The binder covered a surface of the 16S rRNA (guanine(966)-N(2))-methyltransferase RsmD made up of a helix, a strand and nearby loops. This surface was rich in arginines, with acidic residues and a methionine among them.

Target sequence: MRIVAGSLKGRSIVAPEGQGTRPTSDRARQAVFNVLEHAAWAEPLEGLRVMDLFAGSGALGFEAISRGAAFALFVETDDEARGAIRENADAYGVMGRTRVHRRSATDLGVRPGSDGEAFDLAFLDPPYRKGLGEQALLRLLEGNWLKPGAVVVFERGSDEPEIDTPGYERLDARDYGAARVLFLRMSPAAG

Starting design: RPLTLEEYDDDEFFAFMLRKLAENGVSLEIQAAQRQRVDNVKAGRGTDEEFDEIVAFYMRIMQ

Structure prediction before any mutation:
Amino acid sequence: MRIVAGSLKGRSIVAPEGQGTRPTSDRARQAVFNVLEHAAWAEPLEGLRVMDLFAGSGALGFEAISRGAAFALFVETDDEARGAIRENADAYGVMGRTRVHRRSATDLGVRPGSDGEAFDLAFLDPPYRKGLGEQALLRLLEGNWLKPGAVVVFERGSDEPEIDTPGYERLDARDYGAARVLFLRMSPAAG
Amino acid sequence: RPLTLEEYDDDEFFAFMLRKLAENGVSLEIQAAQRQRVDNVKAGRGTDEEFDEIVAFYMRIMQ
Repeated sequence: MRIVAGSLKGRSIVAPEGQGTRPTSDRARQAVFNVLEHAAWAEPLEGLRVMDLFAGSGALGFEAISRGAAFALFVETDDEARGAIRENADAYGVMGRTRVHRRSATDLGVRPGSDGEAFDLAFLDPPYRKGLGEQALLRLLEGNWLKPGAVVVFERGSDEPEIDTPGYERLDARDYGAARVLFLRMSPAAG
Repeated sequence: RPLTLEEYDDDEFFAFMLRKLAENGVSLEIQAAQRQRVDNVKAGRGTDEEFDEIVAFYMRIMQ
């Protein structure tokens, strides 16, 4: 697996050892970022603050950094995955533009002052069919993690039941093999 | 669980950094200096900028 575009293009992404079943590919990541860079509703990635929830190796957050994001926060419960994220950040020379939280995306709490301003973009890539992404969407709101109008990229299994996303409007939905990716926007204050 | 979210995450980062210094054969003198900076931050004796200095120093020597 490699960074697809930007300042880190072609760099290897170290993945945690384990039995990951999710078929994240360079092609699928390219497709997601193509939407983020070209959709009419999309904000330029340059200078954005990004969260990578259920981060794994951090591929999504590091791709965003490669394409100009200013900062990436990685949230990951697995020790080996956090190790891989730190190894990647170290290898890329971007440790000063990252933070790693050893917490569940479903139990984020309130955004601490050490994380700075709220975030413009969040990736949610939970294990399929466990309801964890829906919980994370709620925790992002409750903890004031997102700026008004922030975009959330929520990957689900393509066979999962339709869900409501209270507090978020649906910008788009795309199918990439076994995945269905929802592009959501945090609703500004009602009315 | 007495640690704040920030303290908990910082401890993990510090452990990673110090391990990388040792694994890459950085001199014991340099490792001791960096450990002292870490200890100062954890004890509240450093400035708010001490964390940034820890990161900048690490990146400079590890390139």

The starting design, a 63-residue minibinder and the first lead, met the target with its first and third helices. Each candidate was made by substituting residues in the current lead. All structures and binding changes were predicted computationally, and none was confirmed by measurement.

## Candidate 1

The modeled complex suggested that Phe16 to Gln greatly loosened binding relative to the current lead. In helix 1, the phenylalanine had rested against target Arg86, Glu87, Asp90 and Met95. Glutamine yielded no reliable placement of the binder, probably because a smaller, polar side chain could not replace the ring's broad packing surface.

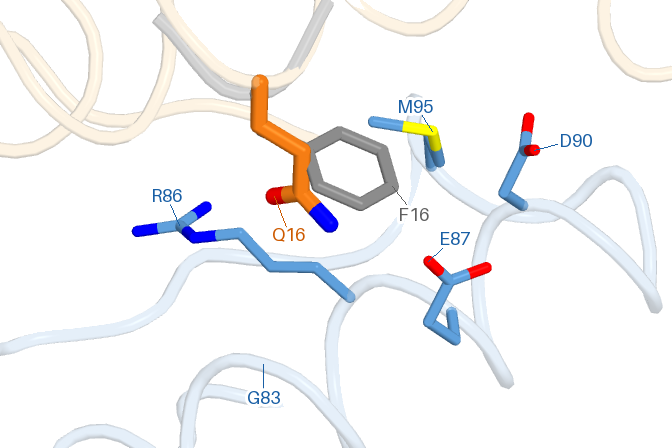
Phe16 to Gln, overlaid on the earlier pose near target Arg86, Glu87, Asp90 and Met95, with the old side chain gray, the new one orange and target residues blue. Dashes in these pictures mark polar contacts in a single prediction; the discussion ignores those that don't recur across predictions.

## Candidate 2

By the model's reckoning, the variant with Leu5 to Gln, Phe16 to Tyr and Lys20 to Val was a weaker binder than the current lead. Leu5 had leaned on target Arg103, and Lys20 had formed a salt bridge with target Glu87, which valine cannot do. The complex could not be modeled confidently, and the three effects could not be separated.

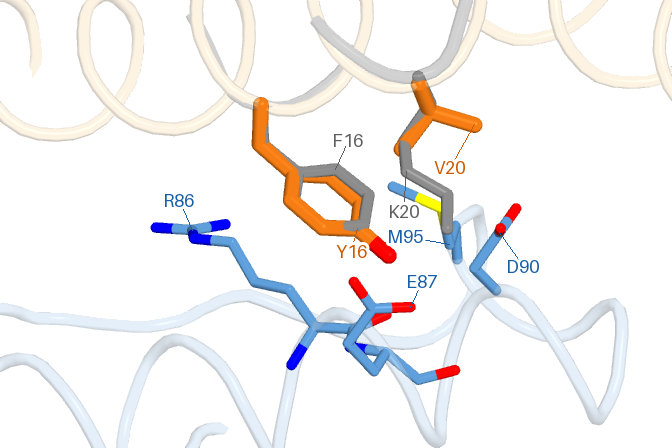
Phe16 to Tyr and Lys20 to Val, overlaid on the earlier pose near target Arg86, Glu87, Asp90 and Met95.

## Candidate 3

With Tyr8 to Glu, Phe13 to Glu and Asn40 to Ala, predicted binding was better, and this became the current lead. In helix 1, position 8 traded packing against target Arg102 for a salt bridge. Glu13 kept the contact with target Met95 and added a salt bridge to target Arg86. Position 40 made no lasting contact. Matching acids to arginines plausibly helped, although the substitutions were tested together.

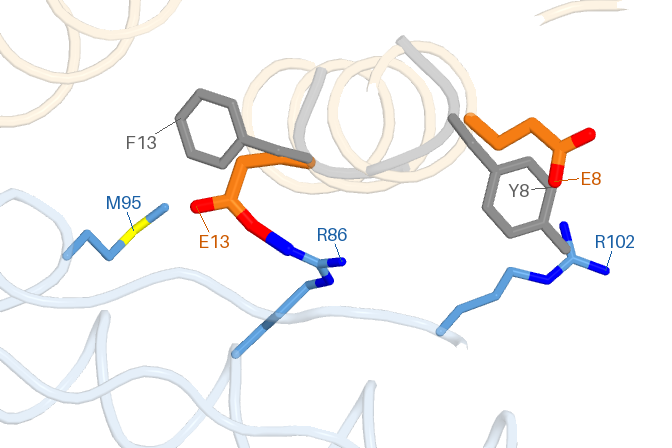
Phe13 to Glu and Tyr8 to Glu with target Arg86, Met95 and Arg102.

## Candidate 4

Ala43 to Ser, Asp48 to Arg and Met59 to Glu were together a predicted improvement and were carried forward. In helix 3, Glu59 lay against target Met95 as methionine had, but also hydrogen-bonded to the backbone of target Val94 and Met95. Those bonds may have outweighed placing Arg48 near the like-charged target Arg99. Position 43 stayed off the interface.

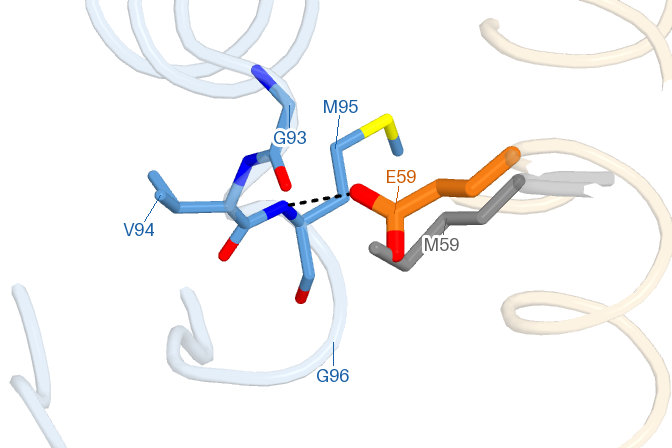
Met59 to Glu with target Gly93, Val94, Met95 and Gly96.

## Candidate 5

Asp9 to Glu, Glu13 to Asp and Phe16 to Tyr were expected to weaken the complex, so the lead stood. Glu9 kept the hydrogen bonds to target His101 and the Arg102 backbone and reached target Arg103, while Tyr16 added hydrogen bonds to target Glu87 and Asp90. However, the shorter Asp13 lost target Met95, and salt bridges from binder Glu6 and Lys20 disappeared. The new bonds apparently did not repay these losses.

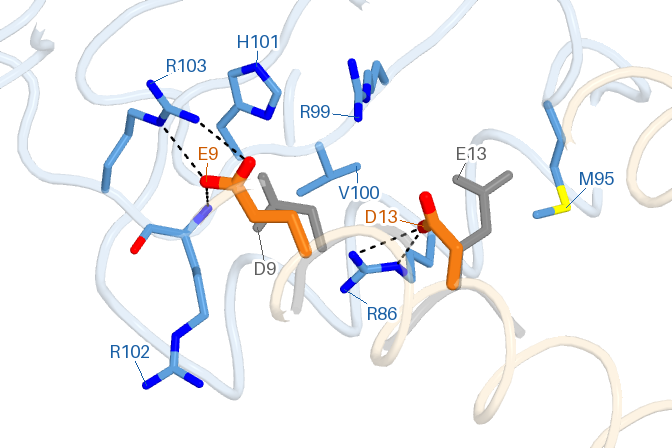
Asp9 to Glu and Glu13 to Asp with target Arg86, Met95 and Arg99 through Arg103.

## Candidate 6

Modeling suggested that Glu13 to Gln, Arg48 to Tyr and Tyr58 to Leu loosened binding sharply. Neutral Gln13 reduced the salt bridge with target Arg86 to a hydrogen bond, and Tyr48 settled against target Ser114. In helix 3, Tyr58 had hydrogen-bonded to target Asp90 and covered target Met95, whereas leucine did neither. The losses at 13 and 58 were both plausible causes.

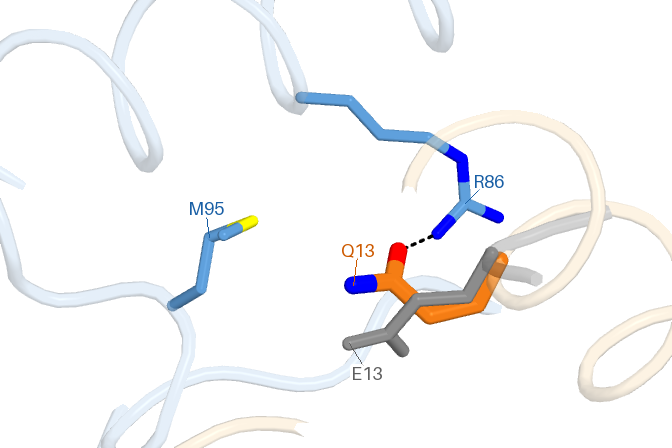
Glu13 to Gln with target Arg86 and Met95.

## Candidate 7

The variant with Leu5 to Pro, Ala15 to Arg and Thr47 to Ser was computed to bind about as well as the current lead, which was retained. Proline only grazed target Arg103, suggesting that leucine's packing there mattered little. Positions 15 and 47 had no persistent target contact before or after.

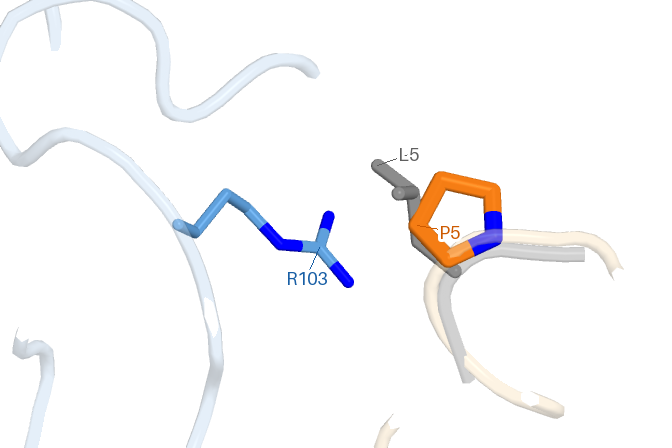
Leu5 to Pro with target Arg103.

## Candidate 8

For Glu8 to Asp, Asp9 to Gln and Glu59 to His, predicted binding was far worse than the current lead's. The binder shifted, and Asp8 brushed target Ser114 instead of Arg102. Gln9 and His59 still touched target His101 and Met95, respectively, but lost the hydrogen bonds that had probably helped hold the binder in register.

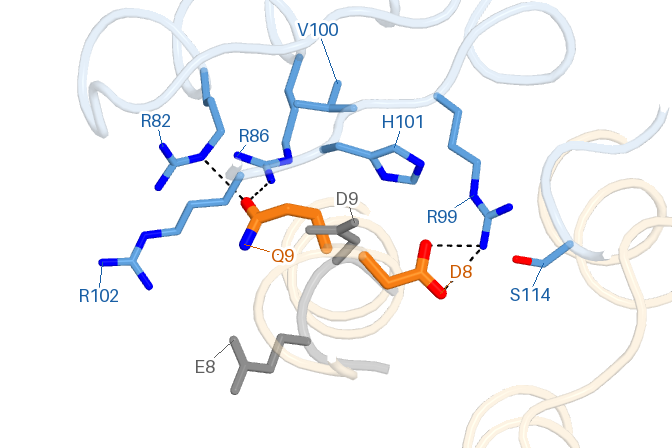
Asp9 to Gln and Glu8 to Asp with target residues including His101, Arg102 and Ser114.

## Candidate 9

In predicted binding, Gln34 to Leu was an improvement, and it entered the current lead. Neither side chain at this helix 2 position touched the target steadily, so contacts did not explain the gain. Leucine favors helices and may have stabilized the binder's fold.

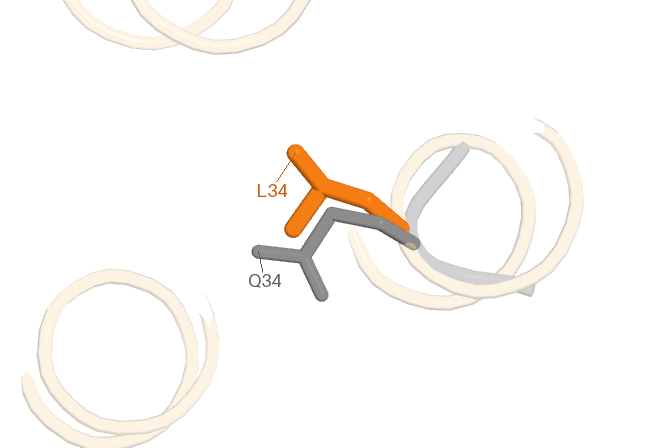
Gln34 to Leu, with no target residue close enough to draw.

## Candidate 10

Ala33 to Leu was expected to leave the complex essentially unchanged and was not kept. This helix 2 position also lay off the interface with either side chain, so whatever leucine offered at 34 did not seem to extend to its neighbor.

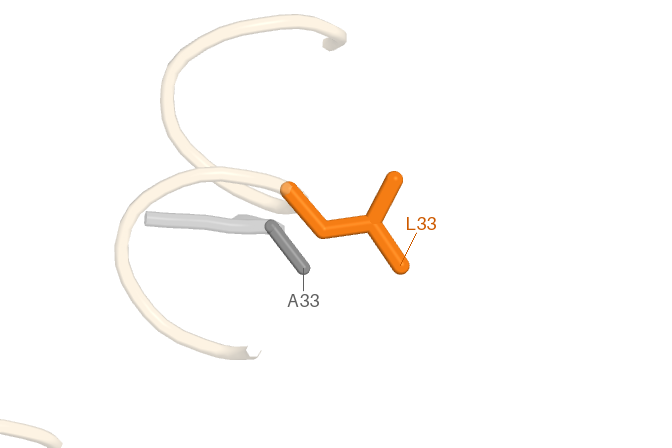
Ala33 to Leu, with no target residue close enough to draw.

## Candidate 11

The model indicated that Phe16 to Asp, Arg48 to Ser and Glu59 to Met greatly loosened binding. No dependable pose emerged. Aspartate replaced the ring with a negative charge where it would face target Glu87 and Asp90, and methionine could not reproduce Glu59's hydrogen bond to the target backbone. Either might have outweighed removing Arg48's charge from beside target Arg99.

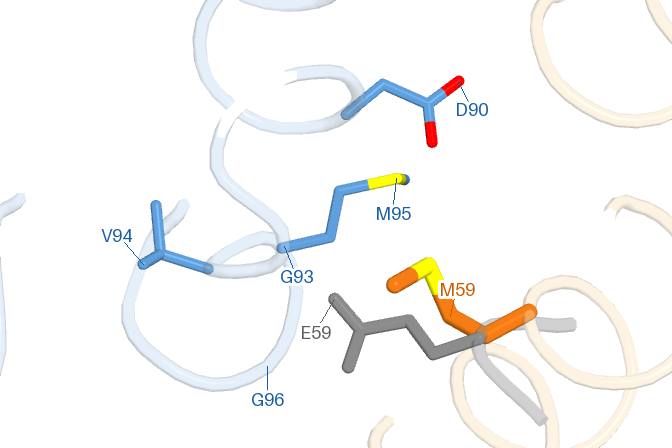
Glu59 to Met with target Asp90 and Gly93 through Gly96.

## Candidate 12

By the model's reckoning, Phe14 to Leu, Glu50 to Gln and Phe57 to Leu gave about as good a binder as the current lead, which stayed. None of these positions engaged the target. Binder Arg19 lost its salt bridge to target Glu87, apparently at little cost.

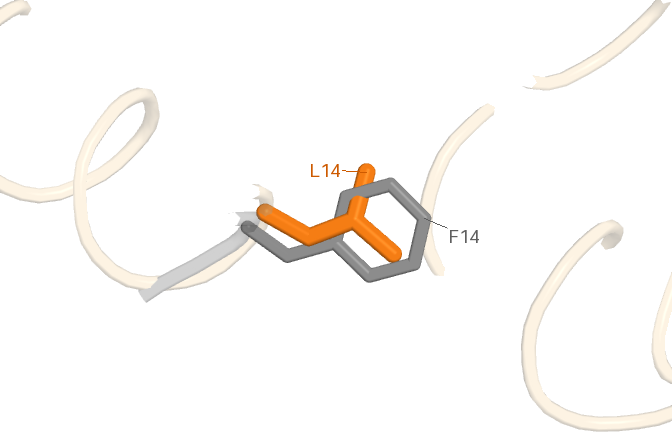
Phe14 to Leu, with no target residue close enough to draw.

## Candidate 13

With Glu8 to Tyr, predicted binding was far worse than the current lead's. Restoring the starting residue turned the salt bridge with target Arg102 back into simple packing. Because this substitution came alone, it isolated glutamate's advantage over tyrosine here, most likely its complementary charge.

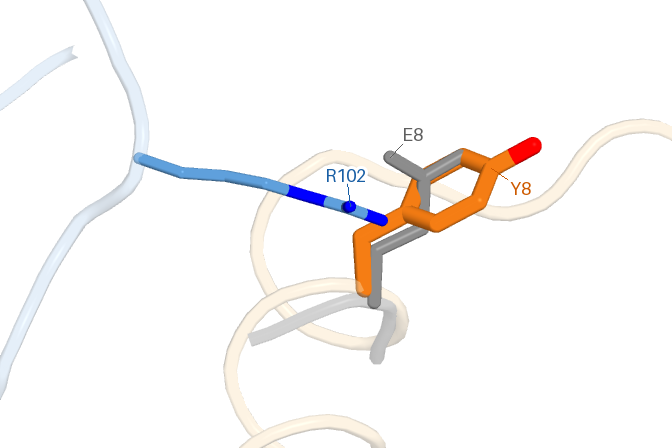
Glu8 to Tyr with target Arg102.

## Candidate 14

Glu6 to Asp, Phe16 to Tyr and Arg48 to Asn were a predicted step backward. Asp6 preserved the contacts with target Arg103 and Pro112, and Asn48 left target Arg99 for Gly113 and Ser114. As in candidate 5, Tyr16 hydrogen-bonded to target Glu87 and Asp90 while binder Lys20 lost its salt bridge to Asp90, so the hydroxyl may have competed with the lysine. Binder Glu59 also lost its packing against target Met95.

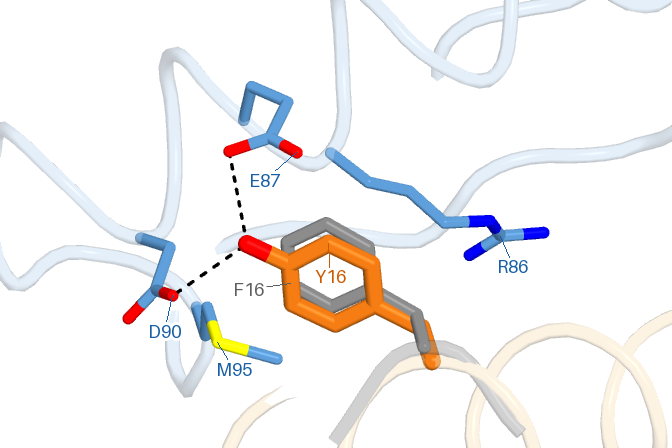
Phe16 to Tyr with target Arg86, Glu87, Asp90 and Met95.

## Candidate 15

Asp9 to Ile, Glu13 to Gln and Glu59 to Lys were expected to weaken the complex severely. The removed acids had engaged target His101, Arg102 and Arg103 from position 9, Arg86 from 13, and the Met95 backbone from 59. The binder could no longer be placed with confidence, consistent with a poorer charge match to this basic surface.

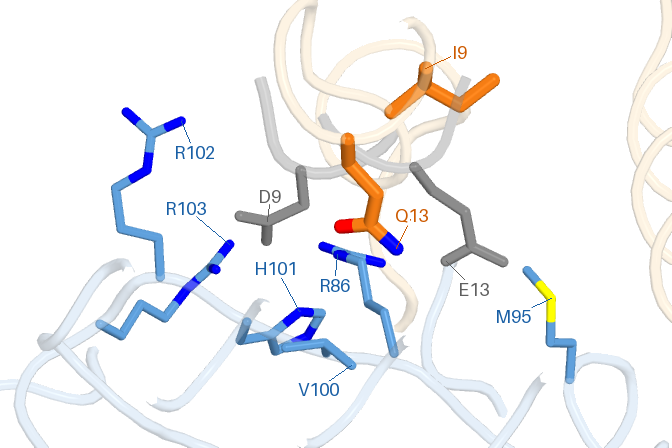
Asp9 to Ile and Glu13 to Gln, overlaid on the earlier pose near target Arg86, Met95 and Val100 through Arg103.

## Candidate 16

The modeled complex suggested that Glu8 to Asp, Asp9 to Glu and Lys20 to Arg loosened binding greatly. All three kept their charges and their salt bridges, to target Arg102, Arg103, and Glu87 and Asp90, respectively. Only binder Arg19's bridge to target Glu87 vanished, a loss tolerated in candidate 12. The contacts left the drop unexplained, though altered side-chain lengths may have strained the fit.

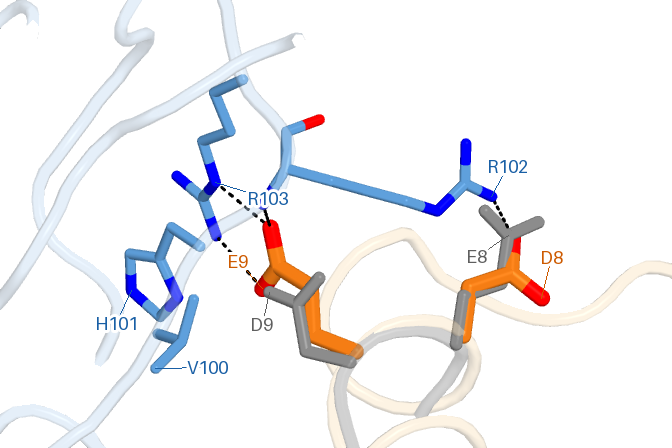
Asp9 to Glu and Glu8 to Asp with target Val100, His101, Arg102 and Arg103.

## The final design

Candidate 9 was the best overall and was predicted to bind far better than the start, with a confidently modeled interface. It carried Glu8, Glu13, Leu34, Ala40, Ser43, Arg48 and Glu59.

Final sequence: RPLTLEEEDDDEEFAFMLRKLAENGVSLEIQAALRQRVDAVKSGRGTREEFDEIVAFYERIMQ

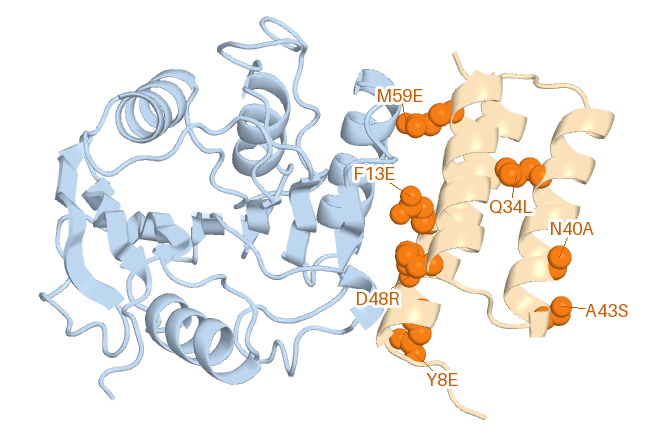
The whole final complex, with the target pale blue, the binder pale orange and side chains that differ from the start as orange spheres.

The predictions favored acids along helix 1 facing the target's arginines: Glu8 for Arg102, Asp9 for His101 and Arg103, and Glu13 for Arg86, alongside the conserved Glu6 and Glu12. Around target Met95 and Asp90, they favored the ring of Phe16, the ring and hydroxyl of Tyr58, and Glu59 bonding to the backbone, with Lys20 pairing with the target's acids. Leucine at 34 was favored away from the interface.

Individual support was clearest for Glu8, Phe16 and Leu34, while the rest depended on grouped substitutions or modeled contacts. The predictions argued against removing the interface acids or putting a polar side chain at 16, and even changes that preserved charge at 8, 9, 13 and 20 appeared only in variants expected to bind more weakly.